A tryptophan in a loop, flanked by leucines and a serine, was the most distinctive residue of the site on this nucleotidyltransferase from Actinomycetota. The site also took in a lysine from another loop and a helix bearing arginines and glutamines. The binder was an antibody Fv, made of heavy chain (HC) and light chain (LC) variable domains.

Target sequence: MADIERVYRQIAQIAEKEGAQRVILFGSRARGTNLPKSDIDIAVEGCPHPEAFEDAVQNDLWSLLMVDVVNLDETVSPALRAEIERDGRVLYEKAR

Starting design: VH: QVQLQQSGPELEKPGASVKISCKASGYTSDDYYMNWVKQSHGKSLEWIGLIDTDDGRKSYNQKFRGKATLTVDKSSSTAYMDLLSLTSEDSAVYFCARENYDDEKHAYWGSGTPVTVSS VL: DIELTQSPAIMSASPGEKVTMTCSASSSILYLHWYQQKSGTSPKRWIYDTSNLASGVPGRFSGSGSGNSYSLTISSVEAEDDATYYCQQNQFKPVTFGSGTKVEIK

Backbone model:
Amino acid sequence: MADIERVYRQIAQIAEKEGAQRVILFGSRARGTNLPKSDIDIAVEGCPHPEAFEDAVQNDLWSLLMVDVVNLDETVSPALRAEIERDGRVLYEKAR
Amino acid sequence: QVQLQQSGPELEKPGASVKISCKASGYTSDDYYMNWVKQSHGKSLEWIGLIDTDDGRKSYNQKFRGKATLTVDKSSSTAYMDLLSLTSEDSAVYFCARENYDDEKHAYWGSGTPVTVSS
Amino acid sequence: DIELTQSPAIMSASPGEKVTMTCSASSSILYLHWYQQKSGTSPKRWIYDTSNLASGVPGRFSGSGSGNSYSLTISSVEAEDDATYYCQQNQFKPVTFGSGTKVEIK
Repeated sequence: MADIERVYRQIAQIAEKEGAQRVILFGSRARGTNLPKSDIDIAVEGCPHPEAFEDAVQNDLWSLLMVDVVNLDETVSPALRAEIERDGRVLYEKAR
Repeated sequence: QVQLQQSGPELEKPGASVKISCKASGYTSDDYYMNWVKQSHGKSLEWIGLIDTDDGRKSYNQKFRGKATLTVDKSSSTAYMDLLSLTSEDSAVYFCARENYDDEKHAYWGSGTPVTVSS
Repeated sequence: DIELTQSPAIMSASPGEKVTMTCSASSSILYLHWYQQKSGTSPKRWIYDTSNLASGVPGRFSGSGSGNSYSLTISSVEAEDDATYYCQQNQFKPVTFGSGTKVEIK
């Protein structure tokens, strides 16, 4: 199993713990055009405490890769929202 | 076959500092995290921190911030840990350990460096 | 921090006996690893990802569990199994280890 897929599952576990509704991978990793040490770009939706979520994904994961978090509940440029919709891979979605 | 060769035993007085080395050989790639672990006599293993041996980024267990400093010399494939302001609580065996990029199947550990702090 | 609680701390077994040790995590985790350490040596990865045997590990060893509760079983102990076994999680920082289960073979 590739090391990055372990990191994605760990992010999903943090998302569940923090009560997020959905987390979406985007950017070069979602497109498959990334370099080995490219940042991990994720968008989060419906998170009660988005700063706590961001702190956890950056500091609590074993990985030293940078995790860039976009909060979809805030104002997000149309271009960025379109990129996320176009390229996004769902890492976590809360079960109903 | 990956091997991690650690520097030899240290005997020091309180207040001194030591630098422990961990030289890697047998690699197929330069990209890995080097972990450092403390084992006190009769106690469990404590993770100190890790360092990316390619770019030097690092992360510490909060318990060891200010006590341990991790560095690498990429050209010699050697990671270092400095222990500062030694006390008797620092007496332990210190291990370096490497994760495998591809999976958790392999974990490579050095033989350990005993550090004894006496008055 | 995710605390790993191992039980028992020490056990004795005769050759041929089945032994089981446990590791409980303070928070749910996805995988657990086990190390074997013999006196005077460095720890060796023994079981990874909960249930997979590391290279060279005898088939009498097995691991199981999920979430907060994990176990290591030796189906029929042998003299060479005399060691301390540590569980470990490395998903979240700080990386943490259990306090160990020392297995003494009589």

All structures and affinities described here were predicted, and none was checked by experiment. Binder residues are marked HC or LC and numbered sequentially along each chain, without an antibody numbering scheme; unmarked residues belong to the target.

At the start, aspartates in the second HC binding loop surrounded Lys37, while HC Tyr33 and HC Leu50 lay against the stretch from Trp62 to Leu64. The LC met the helix from Arg6 to Ile14 and the backbone from Asp60 to Trp62. Each mutant was made from the running best, initially this design, and compared with it.

HC D52E lengthened an aspartate that formed a salt bridge with Lys37. Predicted affinity was lower, and the mutation was dropped. The glutamate still paired with the lysine, but contacts shifted elsewhere, with LC Lys93 no longer resting against Asp60. Since the charge was the same, the extra methylene probably fitted less comfortably.

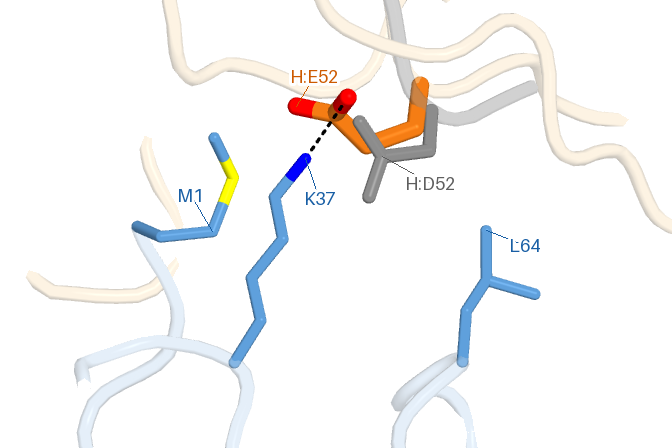
HC D52E is shown with the old side chain in gray, the new one in orange, and target residues Met1, Lys37 and Leu64 in blue. In every panel, a dashed line is a polar contact in that particular model; only those that persist from model to model count as bonds in the text.

HC D54E made the same exchange at an aspartate that both lay against Lys37 and paired with its charge. Predicted affinity was about the same, so the aspartate stayed. The salt bridge survived without the packing, suggesting that this position could tolerate a longer reach to the lysine.

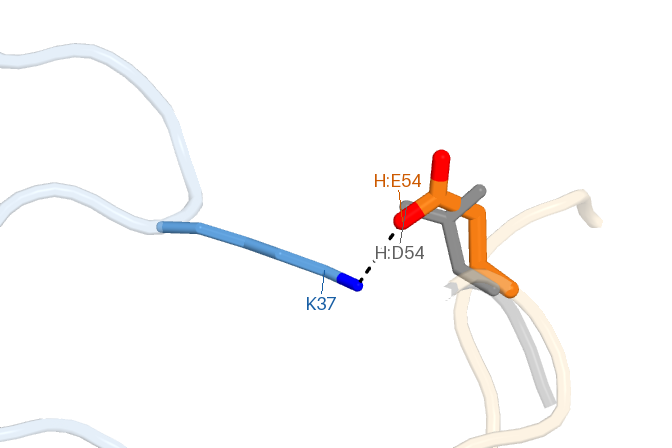
HC D54E is shown beside target Lys37.

HC D55G removed the side chain of another salt-bridge partner of Lys37. The mutant had lower predicted affinity and was set aside. Glycine made no lasting contact with the target, and HC Asp54 also lost its packing against the lysine. The missing carboxylate was the likely cause, although glycine may also have loosened the loop.

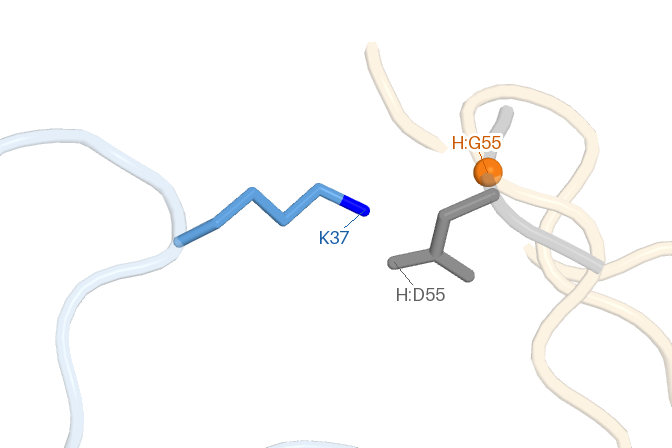
HC D55G is shown with target Lys37.

HC Y33M replaced a tyrosine that lay against Ser63 and Leu64 and hydrogen-bonded to the Leu64 backbone. Predicted affinity hardly moved, and the tyrosine was retained. Methionine touched Trp62 and Leu64, while HC Asn35, HC Trp47 and LC Val95 came into contact with Trp62. Better enclosure of the indole may have offset the lost hydrogen bond.

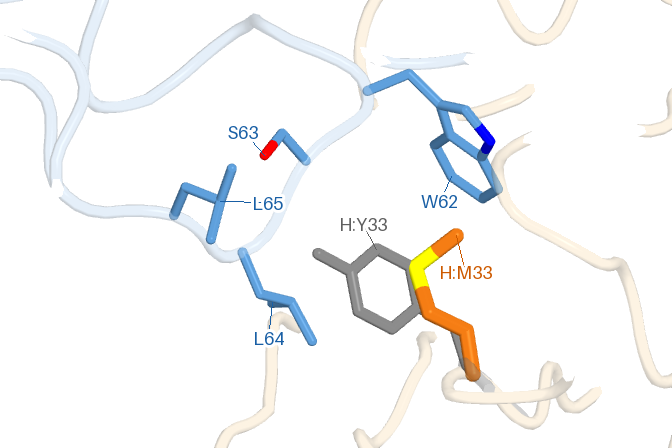
HC Y33M is shown with target Trp62, Ser63, Leu64 and Leu65.

HC L50M exchanged a branched side chain, in contact with Trp62 and Leu64, for a longer, unbranched one. Predicted affinity was higher, and this mutant became the running best. Methionine kept those contacts and reached Ser63 as well. Its flexibility probably let it follow the contour of the target loop while preserving a nonpolar surface.

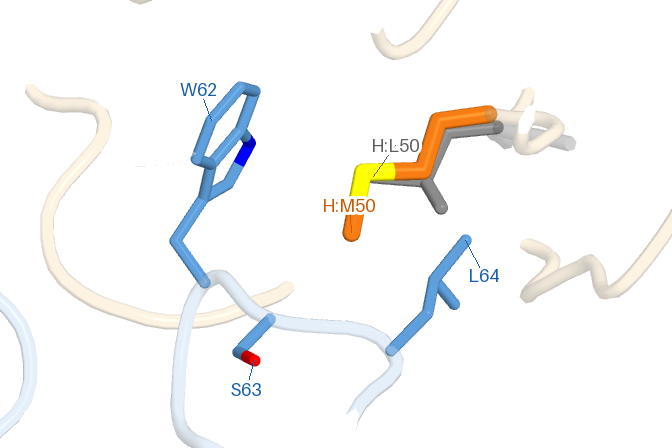
HC L50M is shown with target Trp62, Ser63 and Leu64.

LC Q91N shortened a glutamine that lay against Gln10 and used its backbone to hydrogen-bond with Gln10 and the Trp62 backbone. The result was higher predicted affinity, and the mutation joined HC L50M in the running best. Asparagine kept only the backbone bond to Gln10. However, LC Tyr31 gained a hydrogen bond to Gln10, and HC Asn35 and HC Trp47 met Trp62 as HC Tyr33 parted from it. The shorter side chain may have helped by letting other residues settle against the target.

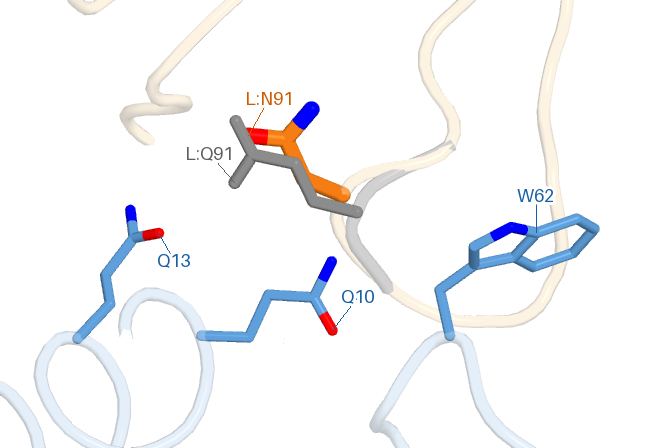
LC Q91N is shown with target Gln10, Gln13 and Trp62.

LC Y31Q put a flexible amide in place of the tyrosine that now hydrogen-bonded to Gln10. Predicted affinity came out lower, and the running best stood. Glutamine only grazed Arg6 and Arg9. The salt bridge from LC Asp49 to Arg6 disappeared, as did a hydrogen bond from LC Lys93 to the Ser63 backbone. These wider losses suggested that the aromatic ring helped to seat the LC on the target.

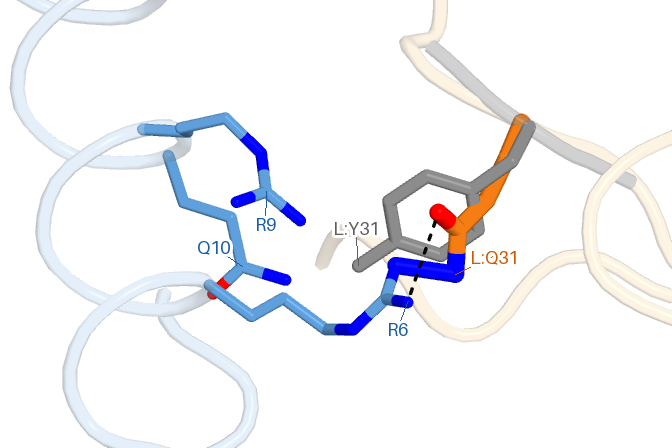
LC Y31Q is shown with target Arg6, Arg9 and Gln10.

LC L30F introduced an aromatic ring where leucine rested on Arg9 and Gln13. With predicted affinity essentially unchanged, leucine stayed. Phenylalanine touched the same residues, and HC Tyr33 picked up a contact with Met1. Leucine apparently already covered the useful nonpolar surface on the stems of these polar side chains.

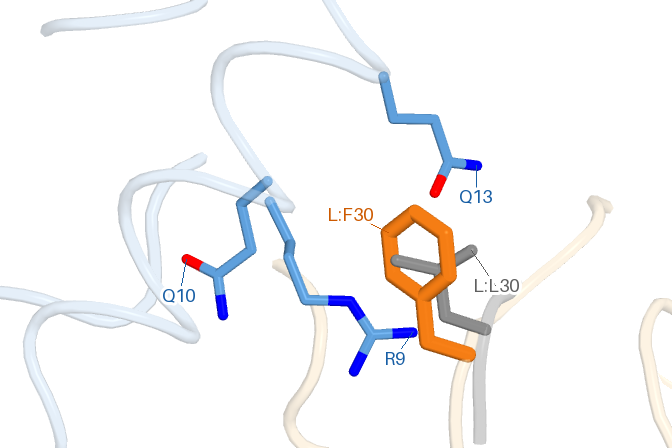
LC L30F is shown with target Arg9, Gln10 and Gln13.

LC S28A took the hydroxyl from a serine that only brushed Gln13. It made no appreciable difference to predicted affinity and was not kept. Alanine hydrogen-bonded to Gln13 through its backbone, as serine had in the starting design, so the hydroxyl seemed to contribute little.

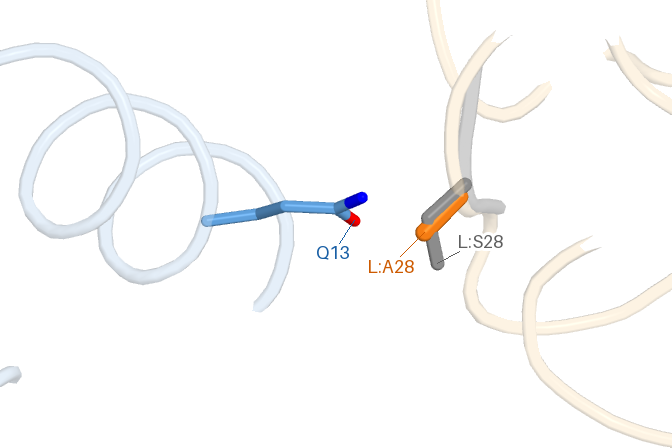
LC S28A is shown beside target Gln13.

LC D49Y replaced the aspartate paired with Arg6 by a large, neutral side chain. Lower predicted affinity ruled the mutant out. Tyrosine made only glancing contact with Asp3 and Arg6, and several more distant contacts were lost, including that of HC Asn35 with Trp62. An aromatic ring can stack against arginine, but here it apparently could not make up for the salt bridge.

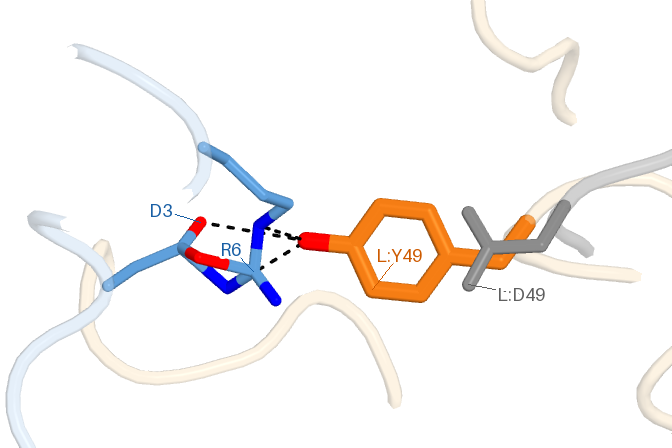
LC D49Y is shown with target Asp3 and Arg6.

HC Y101L altered a tyrosine that, in the running best, touched Asp3, Arg6 and Trp62 and hydrogen-bonded to the tryptophan. Predicted affinity stayed about level, and tyrosine was retained. Leucine was left with a hydrogen bond between its backbone and that of Asp3. The contacts did not explain why giving up so much packing cost so little.

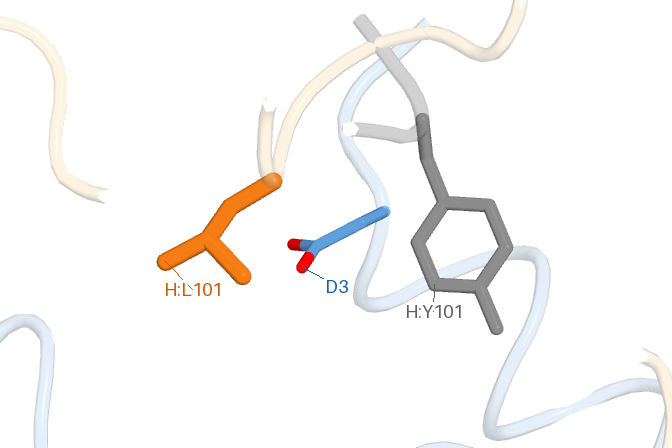
HC Y101L is shown near target Asp3, with the old binder superimposed on the new pose.

HC I51Q placed a polar side chain at an isoleucine that scarcely reached Leu64. The mutant was similar to the running best in predicted affinity and was not adopted. Glutamine remained just as peripheral, although HC Asn35 and HC Trp47 lost contact with Trp62. Unlike neighboring HC Met50, this residue probably had little direct role in recognition.

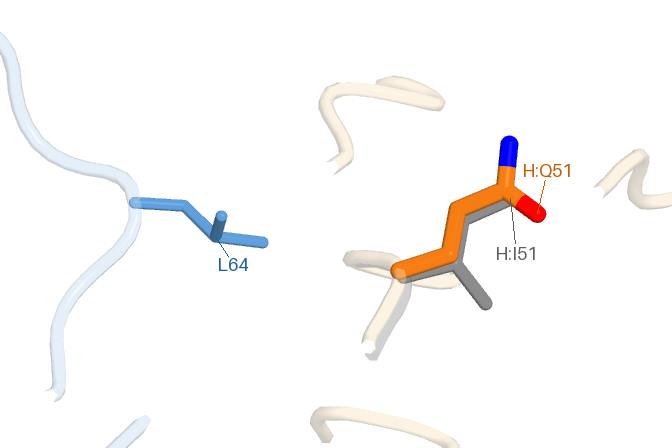
HC I51Q is shown with target Leu64.

LC V95L added a carbon to a valine that lay against Trp62. Predicted affinity was higher, and the mutation was carried forward with HC L50M and LC Q91N. Leucine also touched Trp62, while HC Tyr101 traded its contact with Asp3 for Met1 and LC Tyr31 lost its bond to Gln10. The longer side chain most likely filled the space beside the indole more completely.

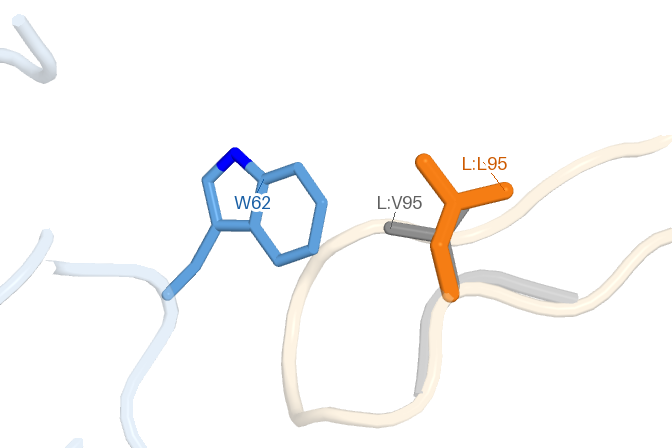
LC V95L is shown beside target Trp62.

LC F92I replaced a phenylalanine that spanned Gln10, Gln13 and Ile14 on the helix and Asp60 in the loop. This gave lower predicted affinity, so phenylalanine stayed. Isoleucine reached only Asp60, and LC Asn91 lost a hydrogen bond to Gln13. New hydrogen bonds from LC Ser28 and LC Tyr31 to the helix apparently could not replace the broad, flat surface of the ring.

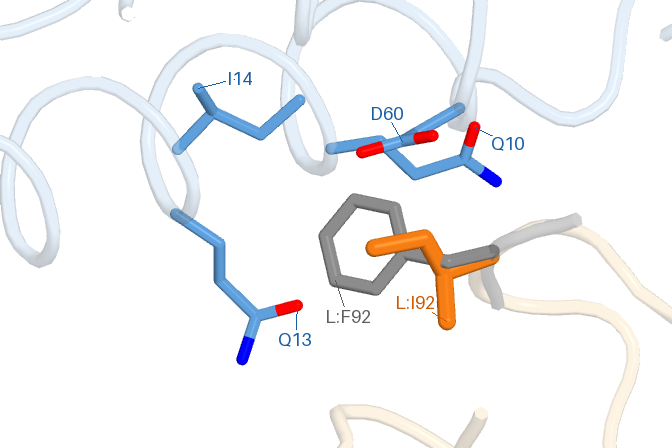
LC F92I is shown with target Gln10, Gln13, Ile14 and Asp60.

HC S59I put a bulky nonpolar residue where serine had only skimmed Leu64. Predicted affinity was again lower, and the mutation was discarded. Isoleucine did press against Trp62 and Leu64, but HC Tyr33 and HC Met50 both lost contact with Ser63, and HC Tyr33 lost its bond to the Leu64 backbone. The added bulk probably nudged the target loop away from its established partners.

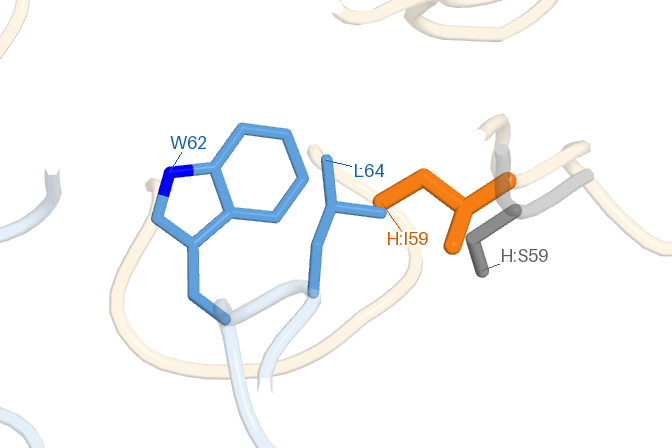
HC S59I is shown with target Trp62 and Leu64.

HC Y32Q changed a tyrosine in marginal contact with Met1. There was little change in predicted affinity, and the running best stood. Glutamine found no consistent partner; elsewhere, HC Glu104 met Arg6 and HC Tyr101 left Met1. Contacts at the target's amino terminus, often a mobile part of a protein, seemed to count for little.

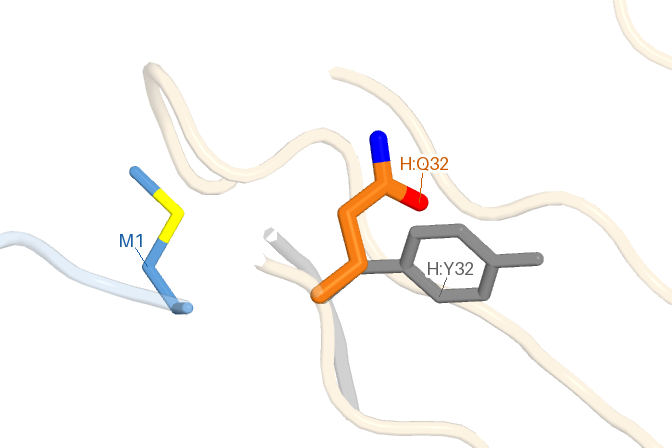
HC Y32Q is shown with target Met1.

LC S28D brought a negative charge to the serine at the fringe of Gln13. Predicted affinity was much as before, and serine was retained. Aspartate likewise only brushed Gln13, and HC Tyr101 lost its contact with Met1. Together with the alanine mutant, this suggested that the side chain lay too far out to matter much.

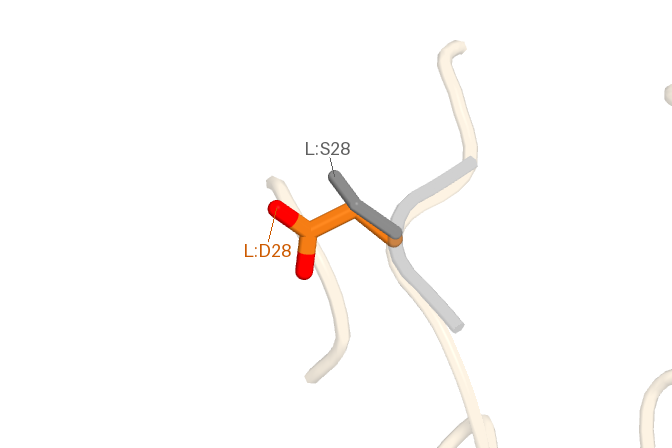
LC S28D is shown with no target residue near enough to be drawn.

The best design overall was HC L50M + LC Q91N + LC V95L. Its predicted affinity was far higher than that of the starting design, and its interface was modelled with confidence.

Final design: VH: QVQLQQSGPELEKPGASVKISCKASGYTSDDYYMNWVKQSHGKSLEWIGMIDTDDGRKSYNQKFRGKATLTVDKSSSTAYMDLLSLTSEDSAVYFCARENYDDEKHAYWGSGTPVTVSS VL: DIELTQSPAIMSASPGEKVTMTCSASSSILYLHWYQQKSGTSPKRWIYDTSNLASGVPGRFSGSGSGNSYSLTISSVEAEDDATYYCQQNNFKPLTFGSGTKVEIK

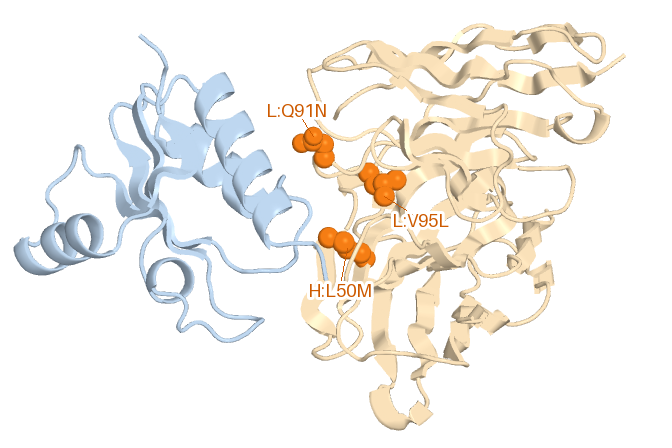
The final complex is shown with the target in pale blue, the binder in pale orange and the side chains that differ from the start as orange spheres.

The predictions favored a close, largely nonpolar fit around Trp62 and the loop running to Leu64. Flexible methionine at HC 50 and leucine at LC 95 improved on the original residues, as did the shorter asparagine at LC 91 beside the helix. HC Asn35, HC Trp47, LC Asn90 and LC Lys93 completed the surroundings of the tryptophan, and HC 33 accepted either tyrosine or methionine. Along the helix, the predictions favored aromatic side chains, with tyrosine at LC 31 and phenylalanine at LC 92. They also favored carboxylates opposite Arg6 and Lys37: aspartate at LC 49 for the arginine, and aspartates at HC 52 and HC 55, with either acid at HC 54, for the lysine.

The changes to avoid, on these predictions, were removing those charge partners, lengthening HC Asp52, giving up the rings at LC 31 or LC 92, and crowding the target loop with bulk at HC 59, where small serine served better. The mutations tried at LC 28, LC 30, HC 32, HC 51 and HC 101 were tolerated but offered no clear gain in predicted affinity.